# Designing a minibinder for a Micrococcales OST-HTH/LOTUS domain-containing protein

Target sequence: MDEPSGAVVFSDEAVEDPQEIASRLLQRALQLGDRGNGDWLHSSAVKTHTRRMDPSVSEKALGFKSFSDFLEANSIIAQLEETGHEHLVRSAD

Starting binder: SPLTKEQRAAAQALEDDYDHIEEGRETVEADPENVSDSMKLLLEDYEDILEELKESPAVRGNADLRRMRAEAMRLLRAVMRRAGV

All structures and outcomes here are computational predictions, assessed at the binding interface, and none has been measured.

## Helix 1 and the contact with target K47

In the starting binder, E6 of helix 1 rests against target E86. What does E6→A do?

Prediction: The modelled interface improves greatly. A6 still lies against target E86, so the gain probably comes from removing a negative charge beside another while keeping a small, helix-friendly contact. This variant becomes the parent sequence, the best design so far, on which further edits are made.

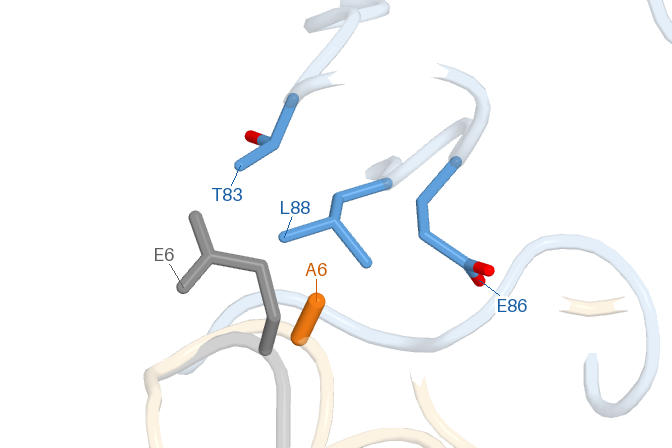
E6→A beside target T83, E86 and L88, with the old side chain gray, the new one orange and target residues blue. The close-ups each come from a single predicted structure, whose polar contacts are dashed; only those that persist from model to model count as bonds in the text.

Binder D16, in helix 1, has no consistent target partner in this parent sequence. How does D16→V fare?

Prediction: The modelled interface is essentially unchanged, and the edit is not kept. V16 grazes target T48 and H49. Binder H20 gains contact with target T48, while binder Y46 loses a hydrogen bond to target R52, shifts that may offset each other.

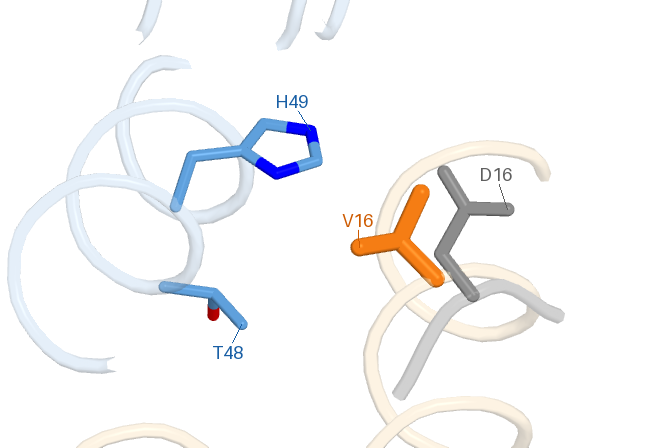
D16→V with target T48 and H49.

Binder E52, in helix 2, forms a salt bridge with target K47. What follows from E52→F?

Prediction: The modelled interface deteriorates sharply, so E52 stays. The variant cannot be placed reliably on the target. Phenylalanine has no charge to pair with lysine, which suggests that the salt bridge matters, although the ring's bulk could also contribute.

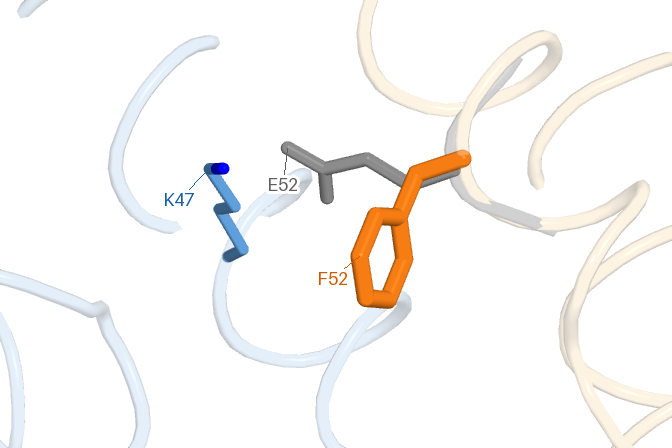
E52→F near target K47, with the variant laid onto the earlier design's pose.

Binder A10, in helix 1, only brushes target H42. What is the effect of A10→T?

Prediction: There is a large deterioration in the modelled interface, and A10 is retained. No dependable binding arrangement emerges. Threonine branches close to the backbone, so it may crowd this spot or weaken the helix.

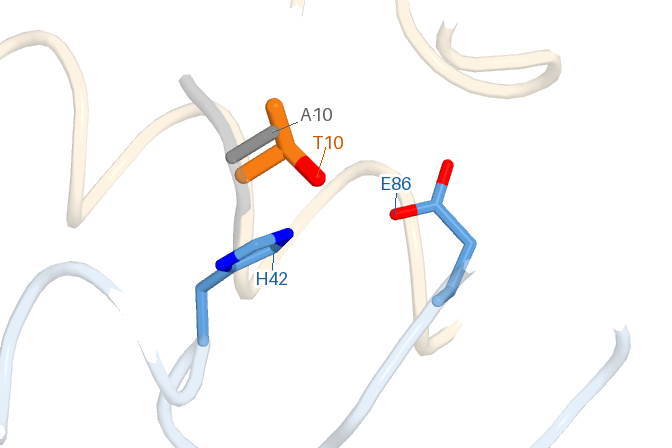
A10→T with target H42 and E86.

Binder Q12, also in helix 1, hydrogen-bonds to target R35. What happens with Q12→Y?

Prediction: The modelled interface deteriorates greatly, and the edit is dropped. Y12 lies against target R35 and L41, but the hydrogen bond is gone. A flexible polar amide seems to suit this arginine better than a bulky ring does.

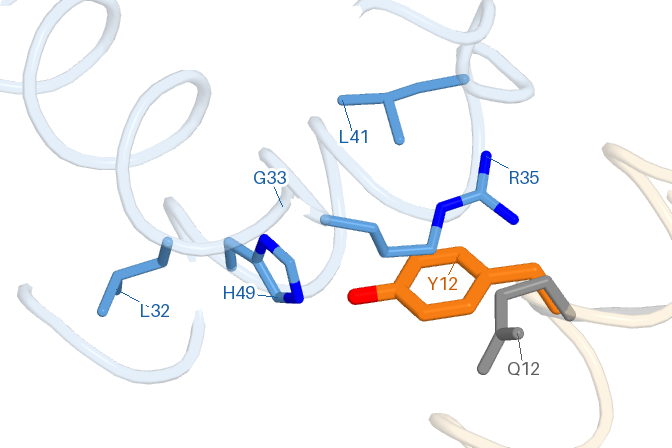
Q12→Y among target L32, G33, R35, L41 and H49.

Binder A6 sits against target E86. How does A6→G compare with the parent sequence?

Prediction: With glycine, the modelled interface deteriorates severely, so alanine remains. G6 no longer rests on target E86 and only skims target L88. Alanine probably offers a useful middle ground, avoiding glutamate's charge while supplying the methyl group and helix stability that glycine lacks.

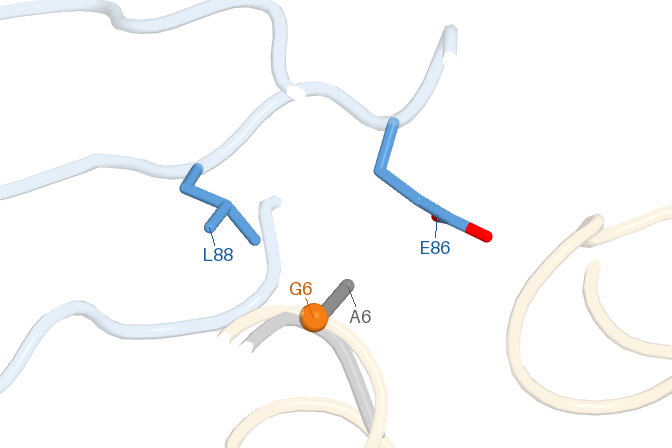
A6→G with target E86 and L88.

## The basic patch of target K47, R51 and R52

Binder H20, in helix 1, leans on target R52. What does H20→Q change?

Prediction: The modelled interface deteriorates, and H20 is kept. Q20 maintains the contact with target R52 and even adds a hydrogen bond to it, so the contacts do not explain the result.

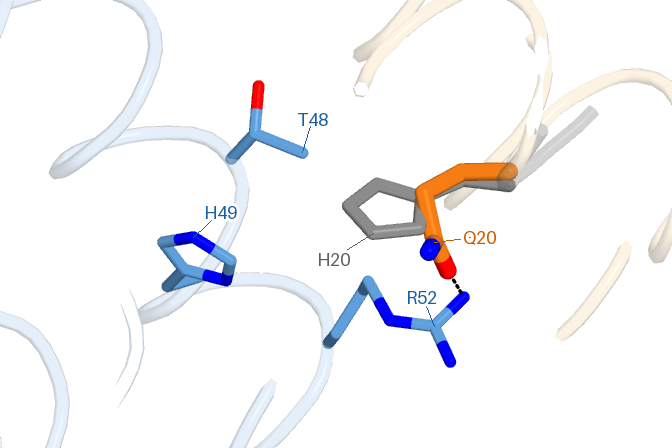
H20→Q with target T48, H49 and R52.

Binder L42, in helix 2, nestles against target R51 and R52. What comes of L42→Q?

Prediction: The modelled interface deteriorates by a wide margin, leaving L42 in place. Q42 makes only glancing contact with target R51, R52 and P55. Elsewhere, binder Y46 loses its hydrogen bond to target R52, and target K47 loses both its packing with binder I49 and its salt bridge with binder E52. Arginine has a hydrocarbon stem beneath its charged tip, and leucine may steady the whole helix by resting on those stems.

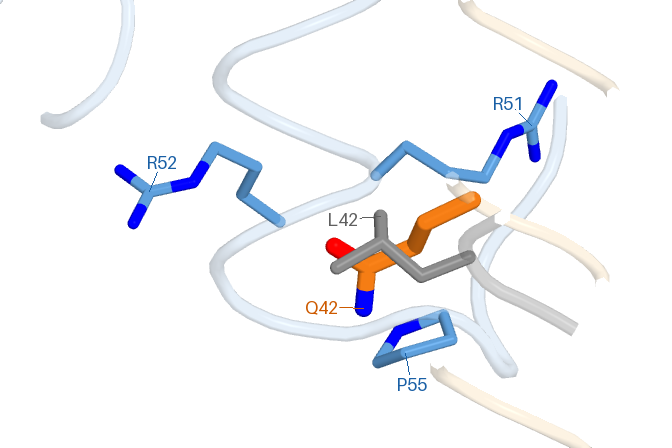
L42→Q with target R51, R52 and P55.

Binder D48, in helix 2, makes no lasting contact with the target. How does D48→E fare?

Prediction: The modelled interface improves. E48 forms salt bridges with target K47 and R51, presumably because an extra methylene brings the same charge within reach. That appears to outweigh its nearness to the negatively charged target E59. The parent sequence now carries E6→A/D48→E.

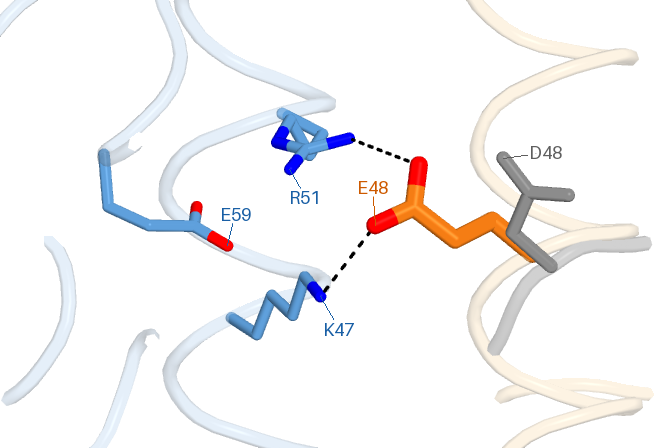
D48→E with target K47, R51 and E59.

Binder D45, a turn earlier in helix 2, lies against target R51 and forms a salt bridge with it. What does D45→Y do?

Prediction: This edit makes the modelled interface deteriorate and is not carried forward. Y45 still touches target R51, but neither it nor binder E48 forms a salt bridge there. Binder A9 gains packing with target L41, while binder A13 and Y46 lose theirs with target A45 and R52, respectively. The lost charge pairing is the likely cost.

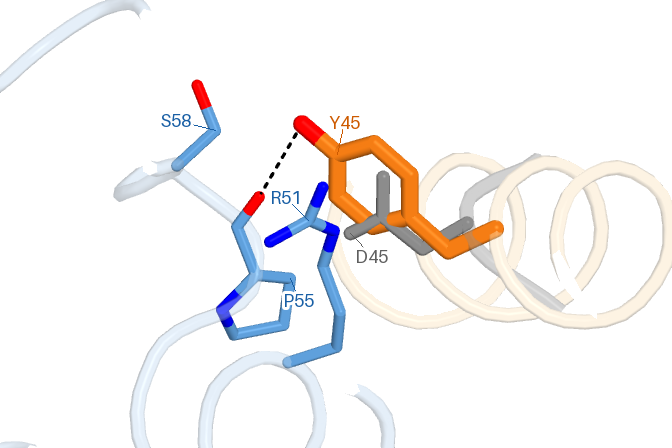
D45→Y with target R51, P55 and S58.

## Around target H42 and E86, and the binder's helix 4

Binder L53, in helix 2, rests on target S44. What is the result of L53→K?

Prediction: The modelled interface deteriorates steeply, and L53 stays. The variant's position on the target is uncertain. Lysine may put a charge where it is partly shielded from water, or be repelled by the target's nearby basic residues.

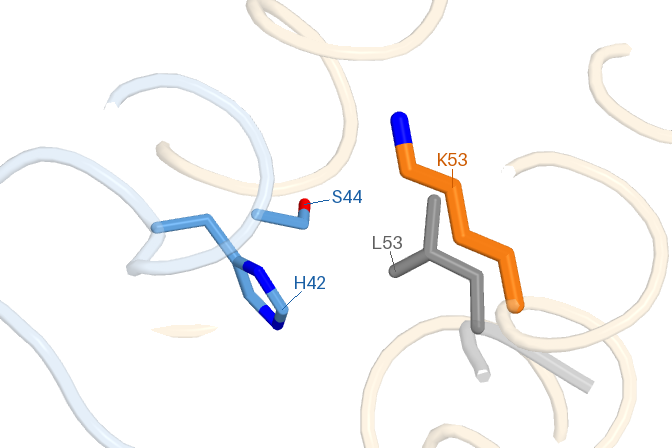
L53→K with target H42 and S44.

Binder E71, in helix 4, has no regular contact with the target. What happens with E71→R?

Prediction: The modelled interface holds about level, and the parent sequence is unchanged. R71 finds no stable partner either, so this position is probably too far from the target for its charge to matter much.

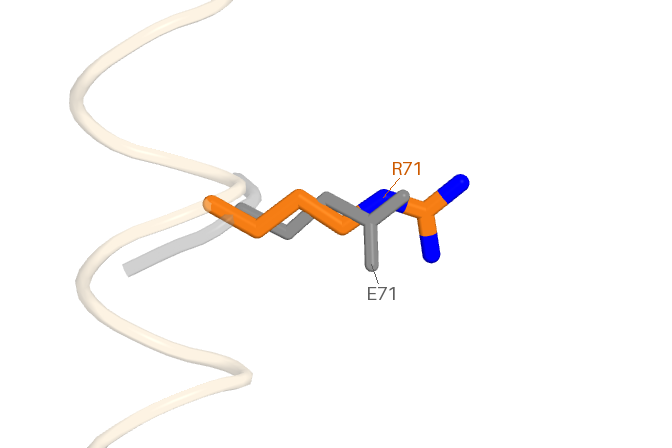
E71→R, with no target residue close enough to be drawn.

Binder S56, in the loop after helix 2, hydrogen-bonds to target E86. How does S56→Y compare?

Prediction: A large deterioration of the modelled interface follows, so serine is retained. The variant has no trustworthy placement on the target. Tyrosine also carries a hydroxyl, but holds it much farther from the backbone, probably too far to reproduce serine's bond.

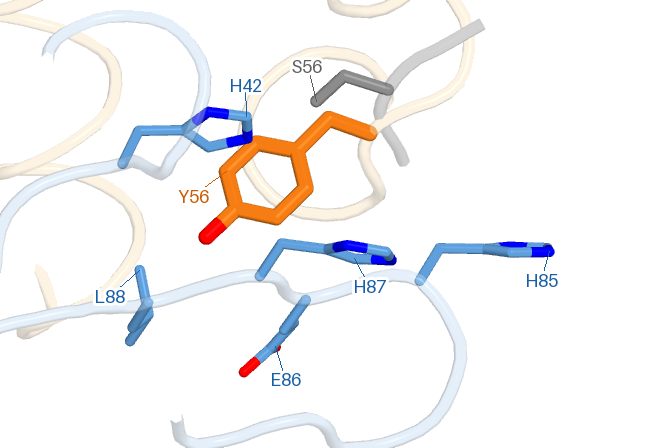
S56→Y among target H42, H85, E86, H87 and L88.

Binder A10 still lightly touches target H42. What does A10→T do in the parent sequence containing E48?

Prediction: Again the modelled interface deteriorates greatly, and the edit is discarded. As before, the binding arrangement is unresolved. The added salt bridges on helix 2 apparently cannot compensate for threonine here.

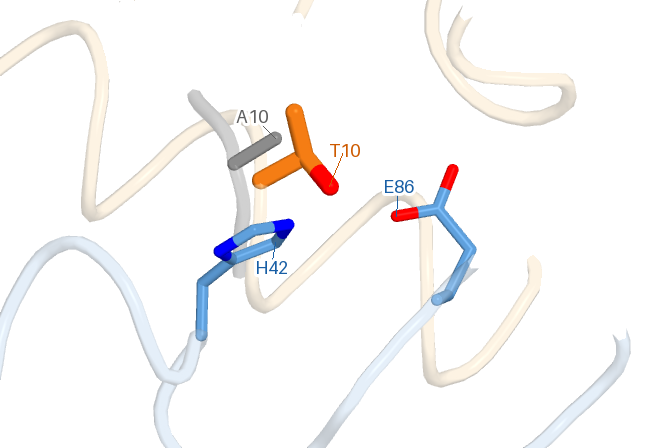
A10→T beside target H42 and E86.

## Binder positions facing target K47 and E86

Binder E48 pairs with target K47 and R51, close to target E59. What is the effect of E48→W?

Prediction: The modelled interface deteriorates sharply, and E48 remains. W48 merely grazes target K47, and the salt bridges at this position vanish. Binder A9 and Y46 gain contact with target L41 and T48, respectively, but Y46 loses its hydrogen bond to target R52. Taken with the aspartate result, this suggests that the position needs both reach and negative charge.

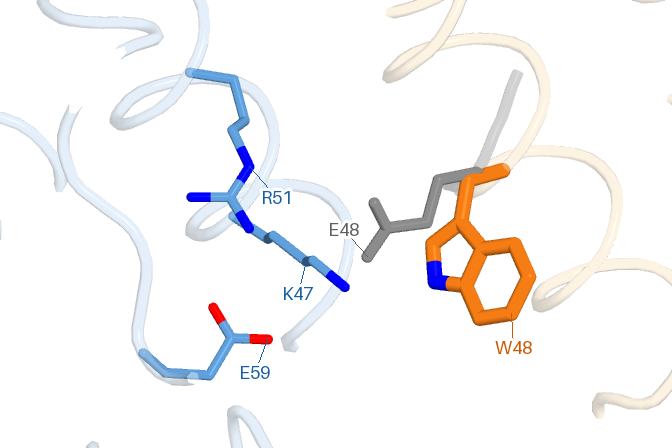
E48→W with target K47, R51 and E59.

Binder A6 continues to rest on target E86. How does A6→G fare alongside E48?

Prediction: Here too the modelled interface deteriorates, and A6 is kept. G6 makes only faint contact with target H42 and L88. Lost packing and a more flexible helix remain the likely reasons.

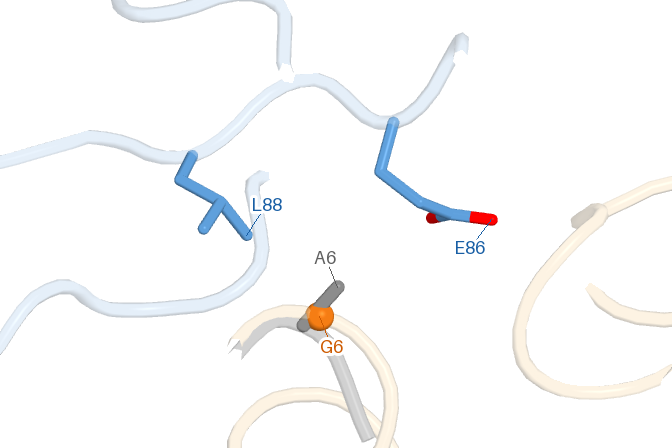
A6→G beside target E86 and L88.

## The whole interface

The best design carries E6→A/D48→E. Its modelled interface improves greatly over that of the starting binder and is predicted with confidence.

Final binder: SPLTKAQRAAAQALEDDYDHIEEGRETVEADPENVSDSMKLLLEDYEEILEELKESPAVRGNADLRRMRAEAMRLLRAVMRRAGV

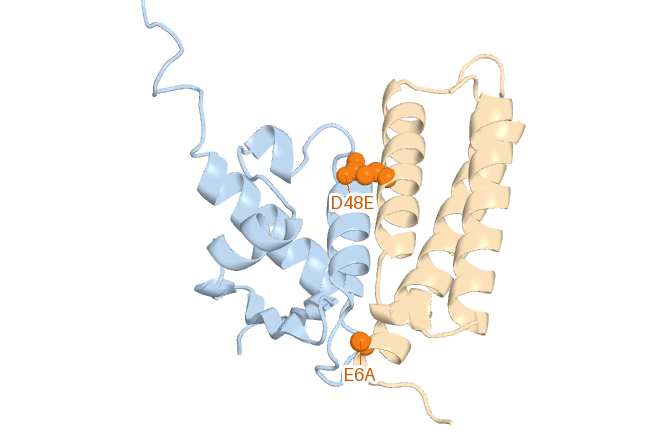
The final complex, with the target pale blue, the binder pale orange and the side chains from E6→A/D48→E as orange spheres.

Against the target's basic patch of K47, R51 and R52, the predictions favor acidic side chains long enough to pair with it: binder D45, E48 and E52. They also favor nonpolar packing around these charges, from binder L42 on the arginines and L53 on target S44, and they prefer histidine to glutamine at binder position 20.

Near target H42 and E86, the predictions favor small, uncharged residues: alanine at binder positions 6 and 10, and a hydrogen-bonding serine at 56. Target R35 is suited by the polar amide of binder Q12. Binder K5, E23, Y46, I49, P57 and A58 also make contacts in the model, but no edit tests them.

The predictions argue against aromatic rings in place of salt bridges or hydrogen bonds, and against polar or charged replacements for binder L42 and L53. They likewise disfavor threonine at binder position 10 and either glutamate or glycine at position 6.